The target was a gamma-glutamylcyclotransferase from Allomuricauda: MPTVYVPMPKNCFPISLWPSGQNSKSSVNKFPNPLAYLFTYGTLQDLQVQQYVFGRILDGQPDFLLGFKKMENAVYGRYSLVIQTGKIEDKVEGKVYEVSEIDLKKADIYETSAYSRKIFPLESGLKAWVYVENSK

The starting binder was a 119-residue nanobody: QVKLQESGGGLVQPGGSLRLSCASSVPNFSNYFFGWYRQAPGKQRELVAGIYNDGRTMYADSVKGRFTISRDDAKNTVFLQMNSLTTEDTAVYYCNAFDELDPSSPTYWGQGTQVTVSS

Numbering is sequential along each chain, without an antibody scheme. Nothing was measured in the laboratory: all structures and outcomes here are computational predictions.

The nanobody's CDR2 and nearby framework lay along the target's Gln84 and Gly86–Glu89 loop. Its CDR3, with Phe33 of CDR1 and Tyr52 of CDR2, covered the target's Ile119–Pro121 strand, and CDR3 also reached Ala36, Lys127 and Trp129. Each variant was made from the baseline, the best design up to that point.

## Variant 1: F33L

F33L, in CDR1, ranked far lower than the starting design. Phe33 had rested against the target's Pro121, and with leucine no reliable binding pose emerged. Aromatic rings stack well on proline, which may have mattered in this design.

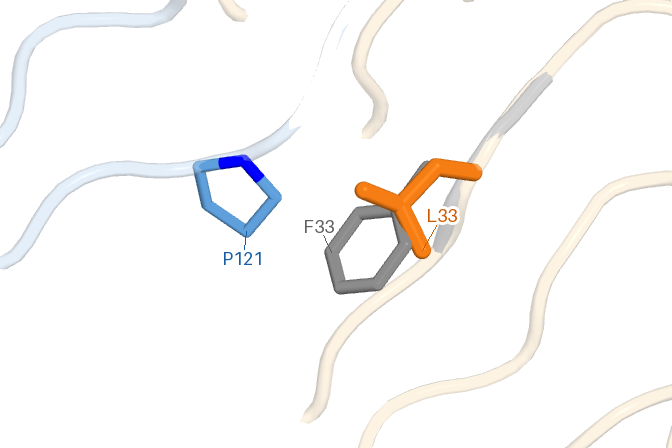
F33L near target Pro121, overlaid on the earlier pose, with the old side chain gray, the new one orange and target residues blue. Each close-up shows one of several predicted models, with close polar atoms joined by dashes; the text goes by what most predictions agree on, which may be fewer bonds.

## Variant 2: F98I

F98I, in CDR3, was expected to enhance affinity and became the baseline. Phe98 had spanned the target's Ile119, Phe120, Pro121 and Lys127, whereas isoleucine kept only Pro121 and Lys127. A compact hydrophobe may have fitted more comfortably, despite covering less surface.

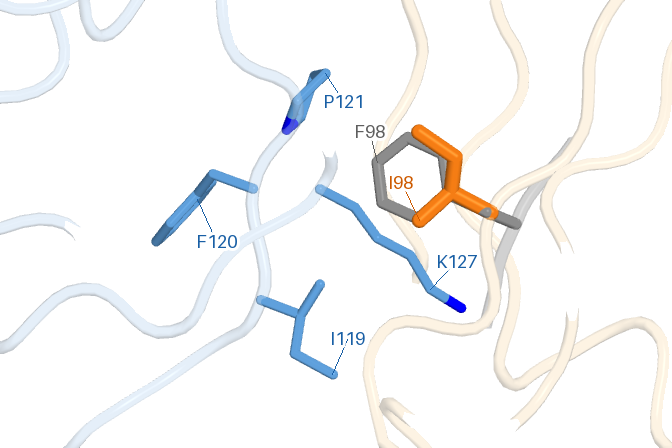
F98I with target Ile119, Phe120, Pro121 and Lys127.

## Variant 3: D102S

D102S, in CDR3, ranked level with the baseline and was not kept. Asp102 had only grazed the target's Ile119 and Lys127. Serine made a backbone hydrogen bond to Lys127, with no evident benefit.

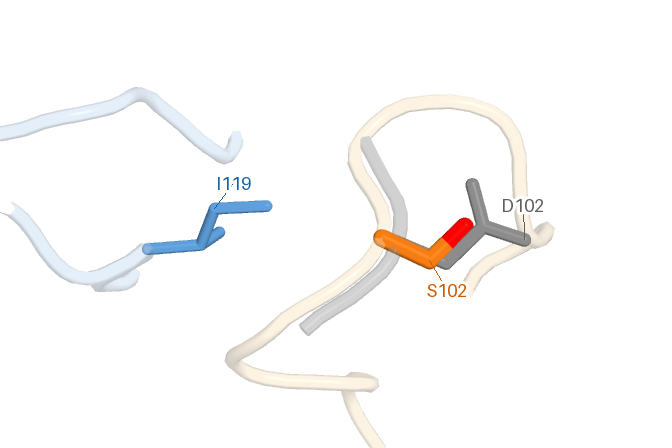
D102S beside target Ile119.

## Variant 4: E100W

E100W, also in CDR3, underperformed badly in silico and was dropped. Glu100 had only brushed the target's Ile119, yet tryptophan left the complex without a dependable pose. The large indole may have lacked room beside the strand.

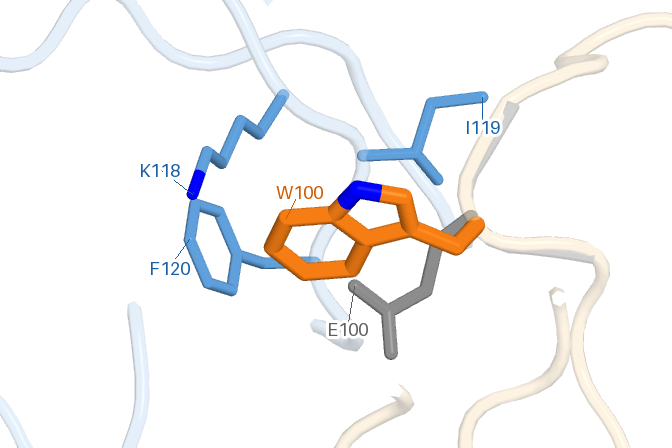
E100W overlaid on the earlier pose, with target Lys118, Ile119 and Phe120.

## Variant 5: Y59V

Y59V, in CDR2, ranked higher and was carried forward. Valine preserved tyrosine's backbone-to-backbone hydrogen bonds with the target's Gly86 and Ile88, and the binder's Tyr52 gained packing against target Phe68. Valine favors extended backbone conformations, so it may have supported this pairing.

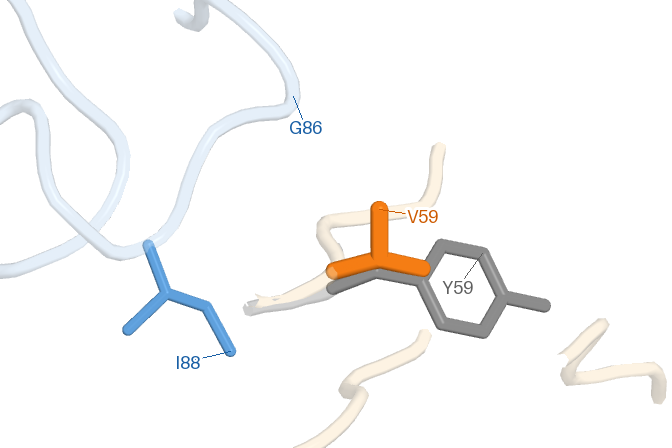
Y59V alongside target Gly86 and Ile88.

## Variant 6: P103S

P103S, in CDR3, outperformed the baseline in silico and replaced it. Pro103 had lain against the target's Ala36, Ile119 and Trp129. Serine retained only Trp129 but added a hydrogen bond to it, while the binder's Ile98 picked up target Ile119. The polar contact, or a loop freed from proline's constraint, could explain the gain.

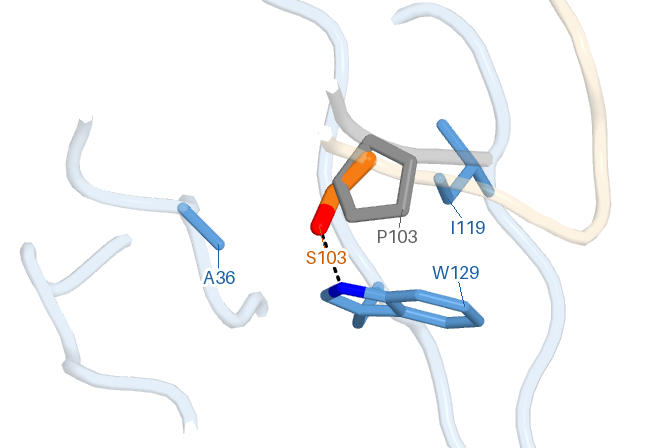
P103S with target Ala36, Ile119 and Trp129.

## Variant 7: E100W

On the updated baseline, E100W was expected to reduce affinity sharply and was rejected. Glu100 by now formed a salt bridge with the target's Lys118 and a backbone-to-backbone hydrogen bond with Ile119. Tryptophan again gave no reliable pose. Since it had also failed before that bridge existed, bulk was a plausible shared cause.

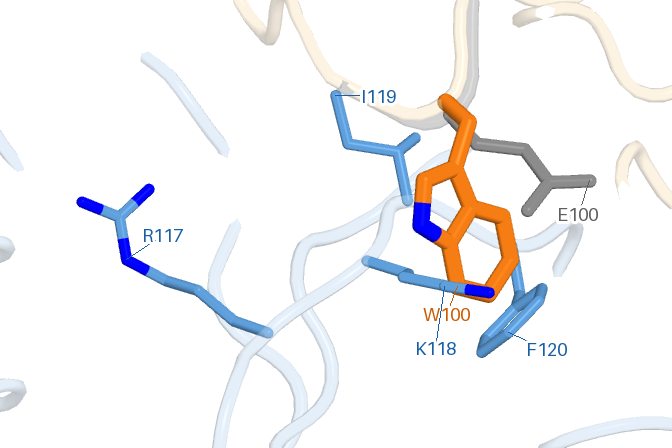
E100W overlaid on the earlier pose, with target Arg117, Lys118, Ile119 and Phe120.

## Variant 8: D102L

D102L left predicted affinity essentially unchanged, so the baseline stood. Aspartate and leucine both skimmed the target's Ile119 and Trp129. Together with the serine result, this suggested a peripheral position indifferent to charge or polarity.

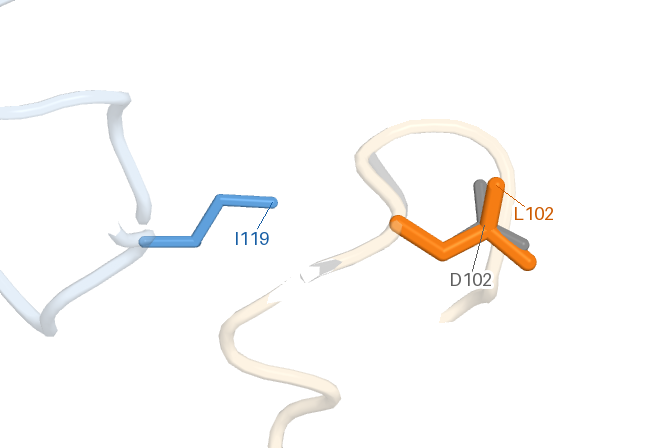
D102L near target Ile119, with the old binder overlaid on the new pose.

## Variant 9: F33L

Retested on the current baseline, F33L ranked about the same and was not adopted. Leucine traded the target's Pro121 for Phe120, and the binder's Thr107 gained a hydrogen bond to target Lys127. The mutations accumulated since the first test may have made the interface less dependent on this ring.

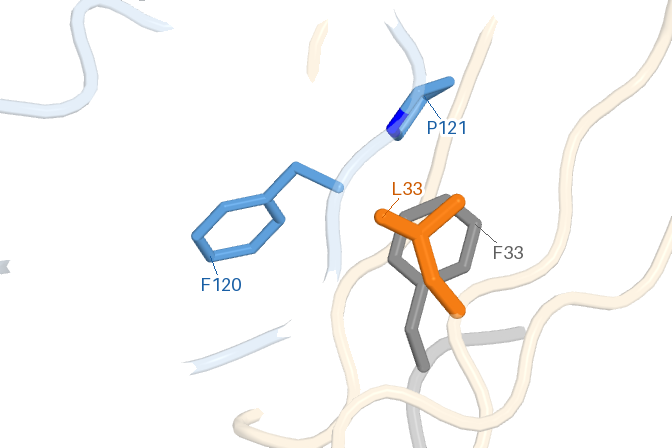
F33L with target Phe120 and Pro121.

## Variant 10: R56L

R56L, in CDR2, performed comparably in silico and was set aside. Arg56 had packed against the target's Gln84 and hydrogen-bonded to it, while leucine hardly reached it. That interaction appeared dispensable.

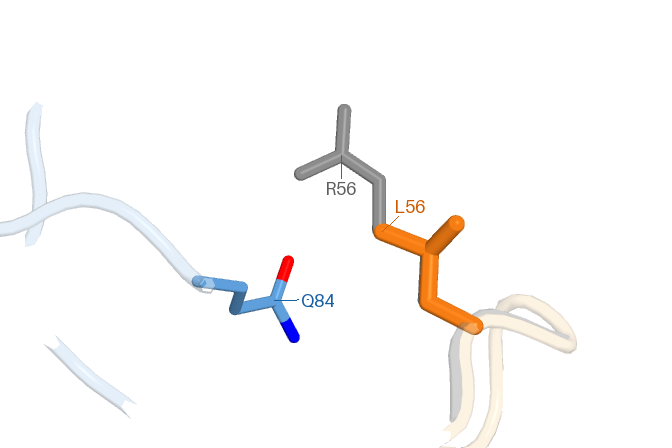
R56L beside target Gln84.

## Variant 11: D99S

D99S, in CDR3, did not noticeably move the ranking, and Asp99 stayed. Both residues made only glancing contact with the target's Ile119. The neighboring binder residue, Ile98, lost its packing on Ile119 at no apparent cost.

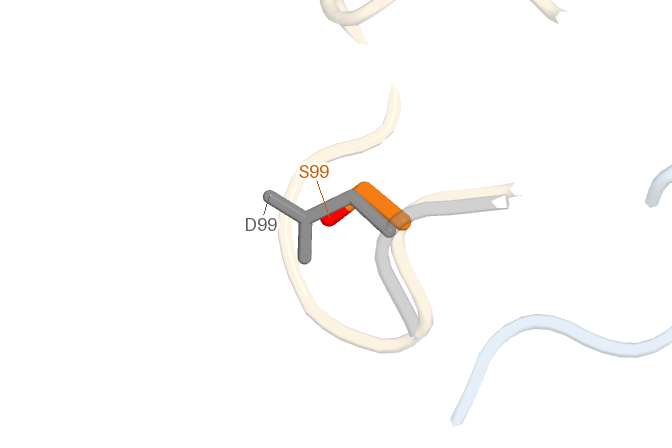
D99S, with no target residue near enough to be drawn.

## Variant 12: Y52K

Y52K, in CDR2, ranked far lower and was discarded. Tyr52 had nestled against the target's Phe68, Gln84 and Phe120. Lysine kept the latter two and hydrogen-bonded to Gln84, but it lost Phe68, and the binder's Arg56 lost its own bond to Gln84. A flexible, charged chain was probably a poor substitute for a ring beside these phenylalanines.

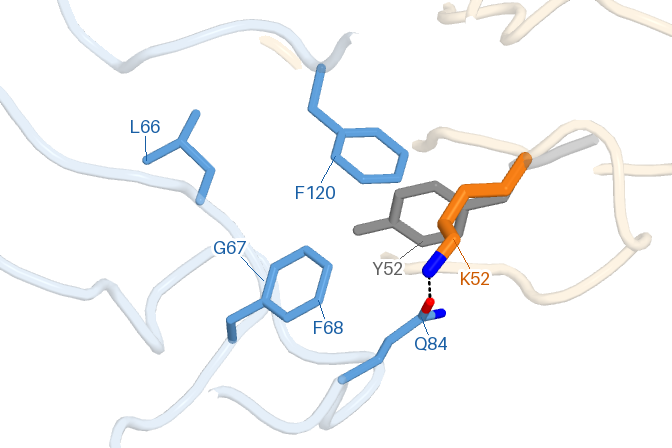
Y52K with target Leu66, Gly67, Phe68, Gln84 and Phe120.

## Variant 13: T107N

Predicted affinity held steady with T107N, in CDR3, which was not retained. Asparagine packed against the target's Lys127, which threonine had only grazed, and the binder's Ser103 gained a backbone hydrogen bond to that lysine. As with D102S, more contact there brought no advantage.

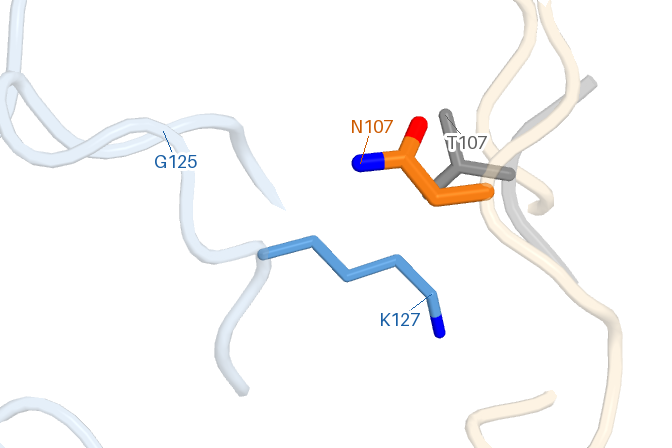
T107N with target Gly125 and Lys127.

## Variant 14: P106I

P106I, in CDR3, underperformed by a wide margin in silico and was rejected. Neither residue did more than brush the target's Lys127, but the pose shifted. The binder's Tyr52 lost target Phe68 and Gln84, and its Asn53 lost a hydrogen bond to Lys118. New contacts, from binder Ala60 to target Ile88 and from the backbone at Asp99 and Asp102 to Lys127, did not compensate. Pro106 probably helped hold the loop's shape.

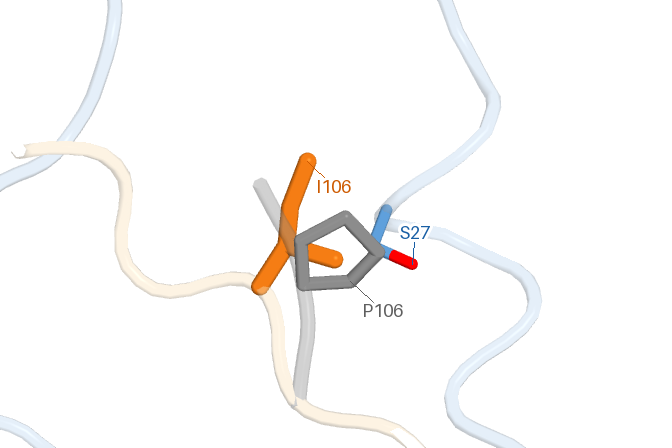
P106I near target Ser27, with the old binder overlaid on the new pose.

## Variant 15: L101A

L101A, in CDR3, ranked alongside the baseline, which stayed in place. Leu101 had lightly touched the target's Lys118, Ile119 and Trp129, and alanine still grazed the last two. The binder's Asn53 lost its hydrogen bond to Lys118, suggesting that neither this bond nor leucine's bulk was essential.

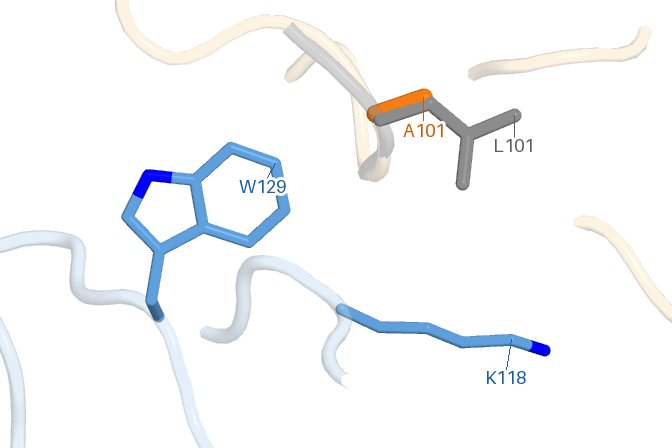
L101A with target Lys118 and Trp129.

## Variant 16: M58W

A large reduction in affinity was expected from M58W, in CDR2, and it was dropped. Met58 had fitted against the target's Gly86 and Ile88, whereas tryptophan yielded no credible pose. Its rigid rings may have crowded the loop where the adjacent binder residue, Val59, paired with the target's backbone.

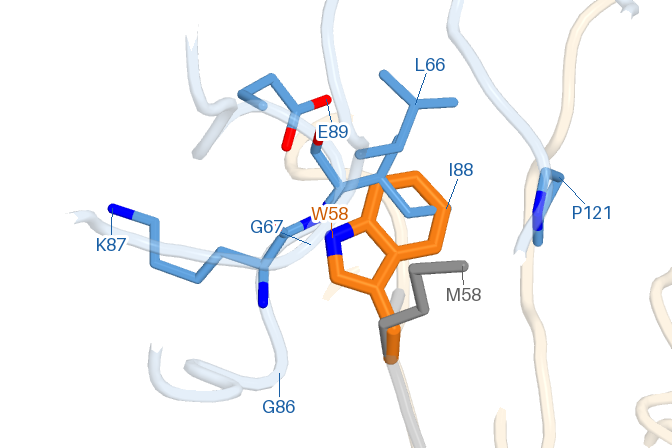
M58W overlaid on the earlier pose, with target Leu66, Gly67, Gly86–Glu89 and Pro121.

## The final design and what the target favors

The best design was Y59V/F98I/P103S, which ranked far higher than the start and had a confidently predicted interface: QVKLQESGGGLVQPGGSLRLSCASSVPNFSNYFFGWYRQAPGKQRELVAGIYNDGRTMVADSVKGRFTISRDDAKNTVFLQMNSLTTEDTAVYYCNAIDELDSSSPTYWGQGTQVTVSS

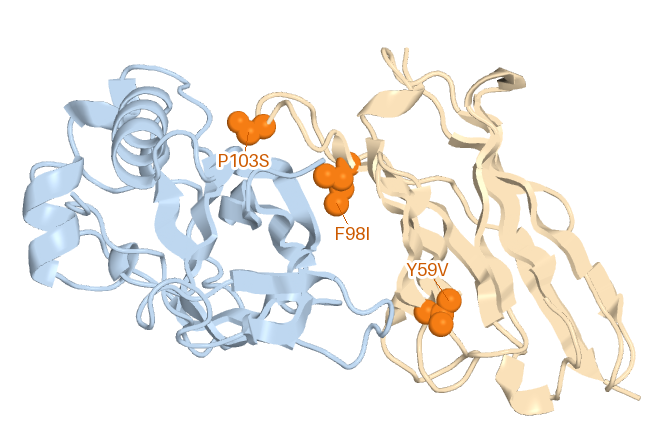
The final complex, with the target pale blue, the binder pale orange and the side chains changed from the start as orange spheres.

Along the target's Gly86–Ile88 loop, the predictions favored backbone pairing through valine at binder position 59, with flexible methionine at 58. Target Phe68 and Phe120 suited an aromatic residue at 52. The Ile119–Pro121 strand favored a compact hydrophobe at 98, and Trp129 a small hydrogen-bonding residue at 103. Binder Glu100, paired with target Lys118 and Ile119, and the apparently structural Pro106 were worth preserving.

The predictions argued against tryptophan at binder positions 58 or 100, lysine at 52 and isoleucine at 106. Leucine at 33 was tolerated only in the improved background. Positions 56, 99, 101, 102 and 107 accepted the substitutions tried without gain, and extra contacts with target Lys127 did not by themselves raise predicted affinity.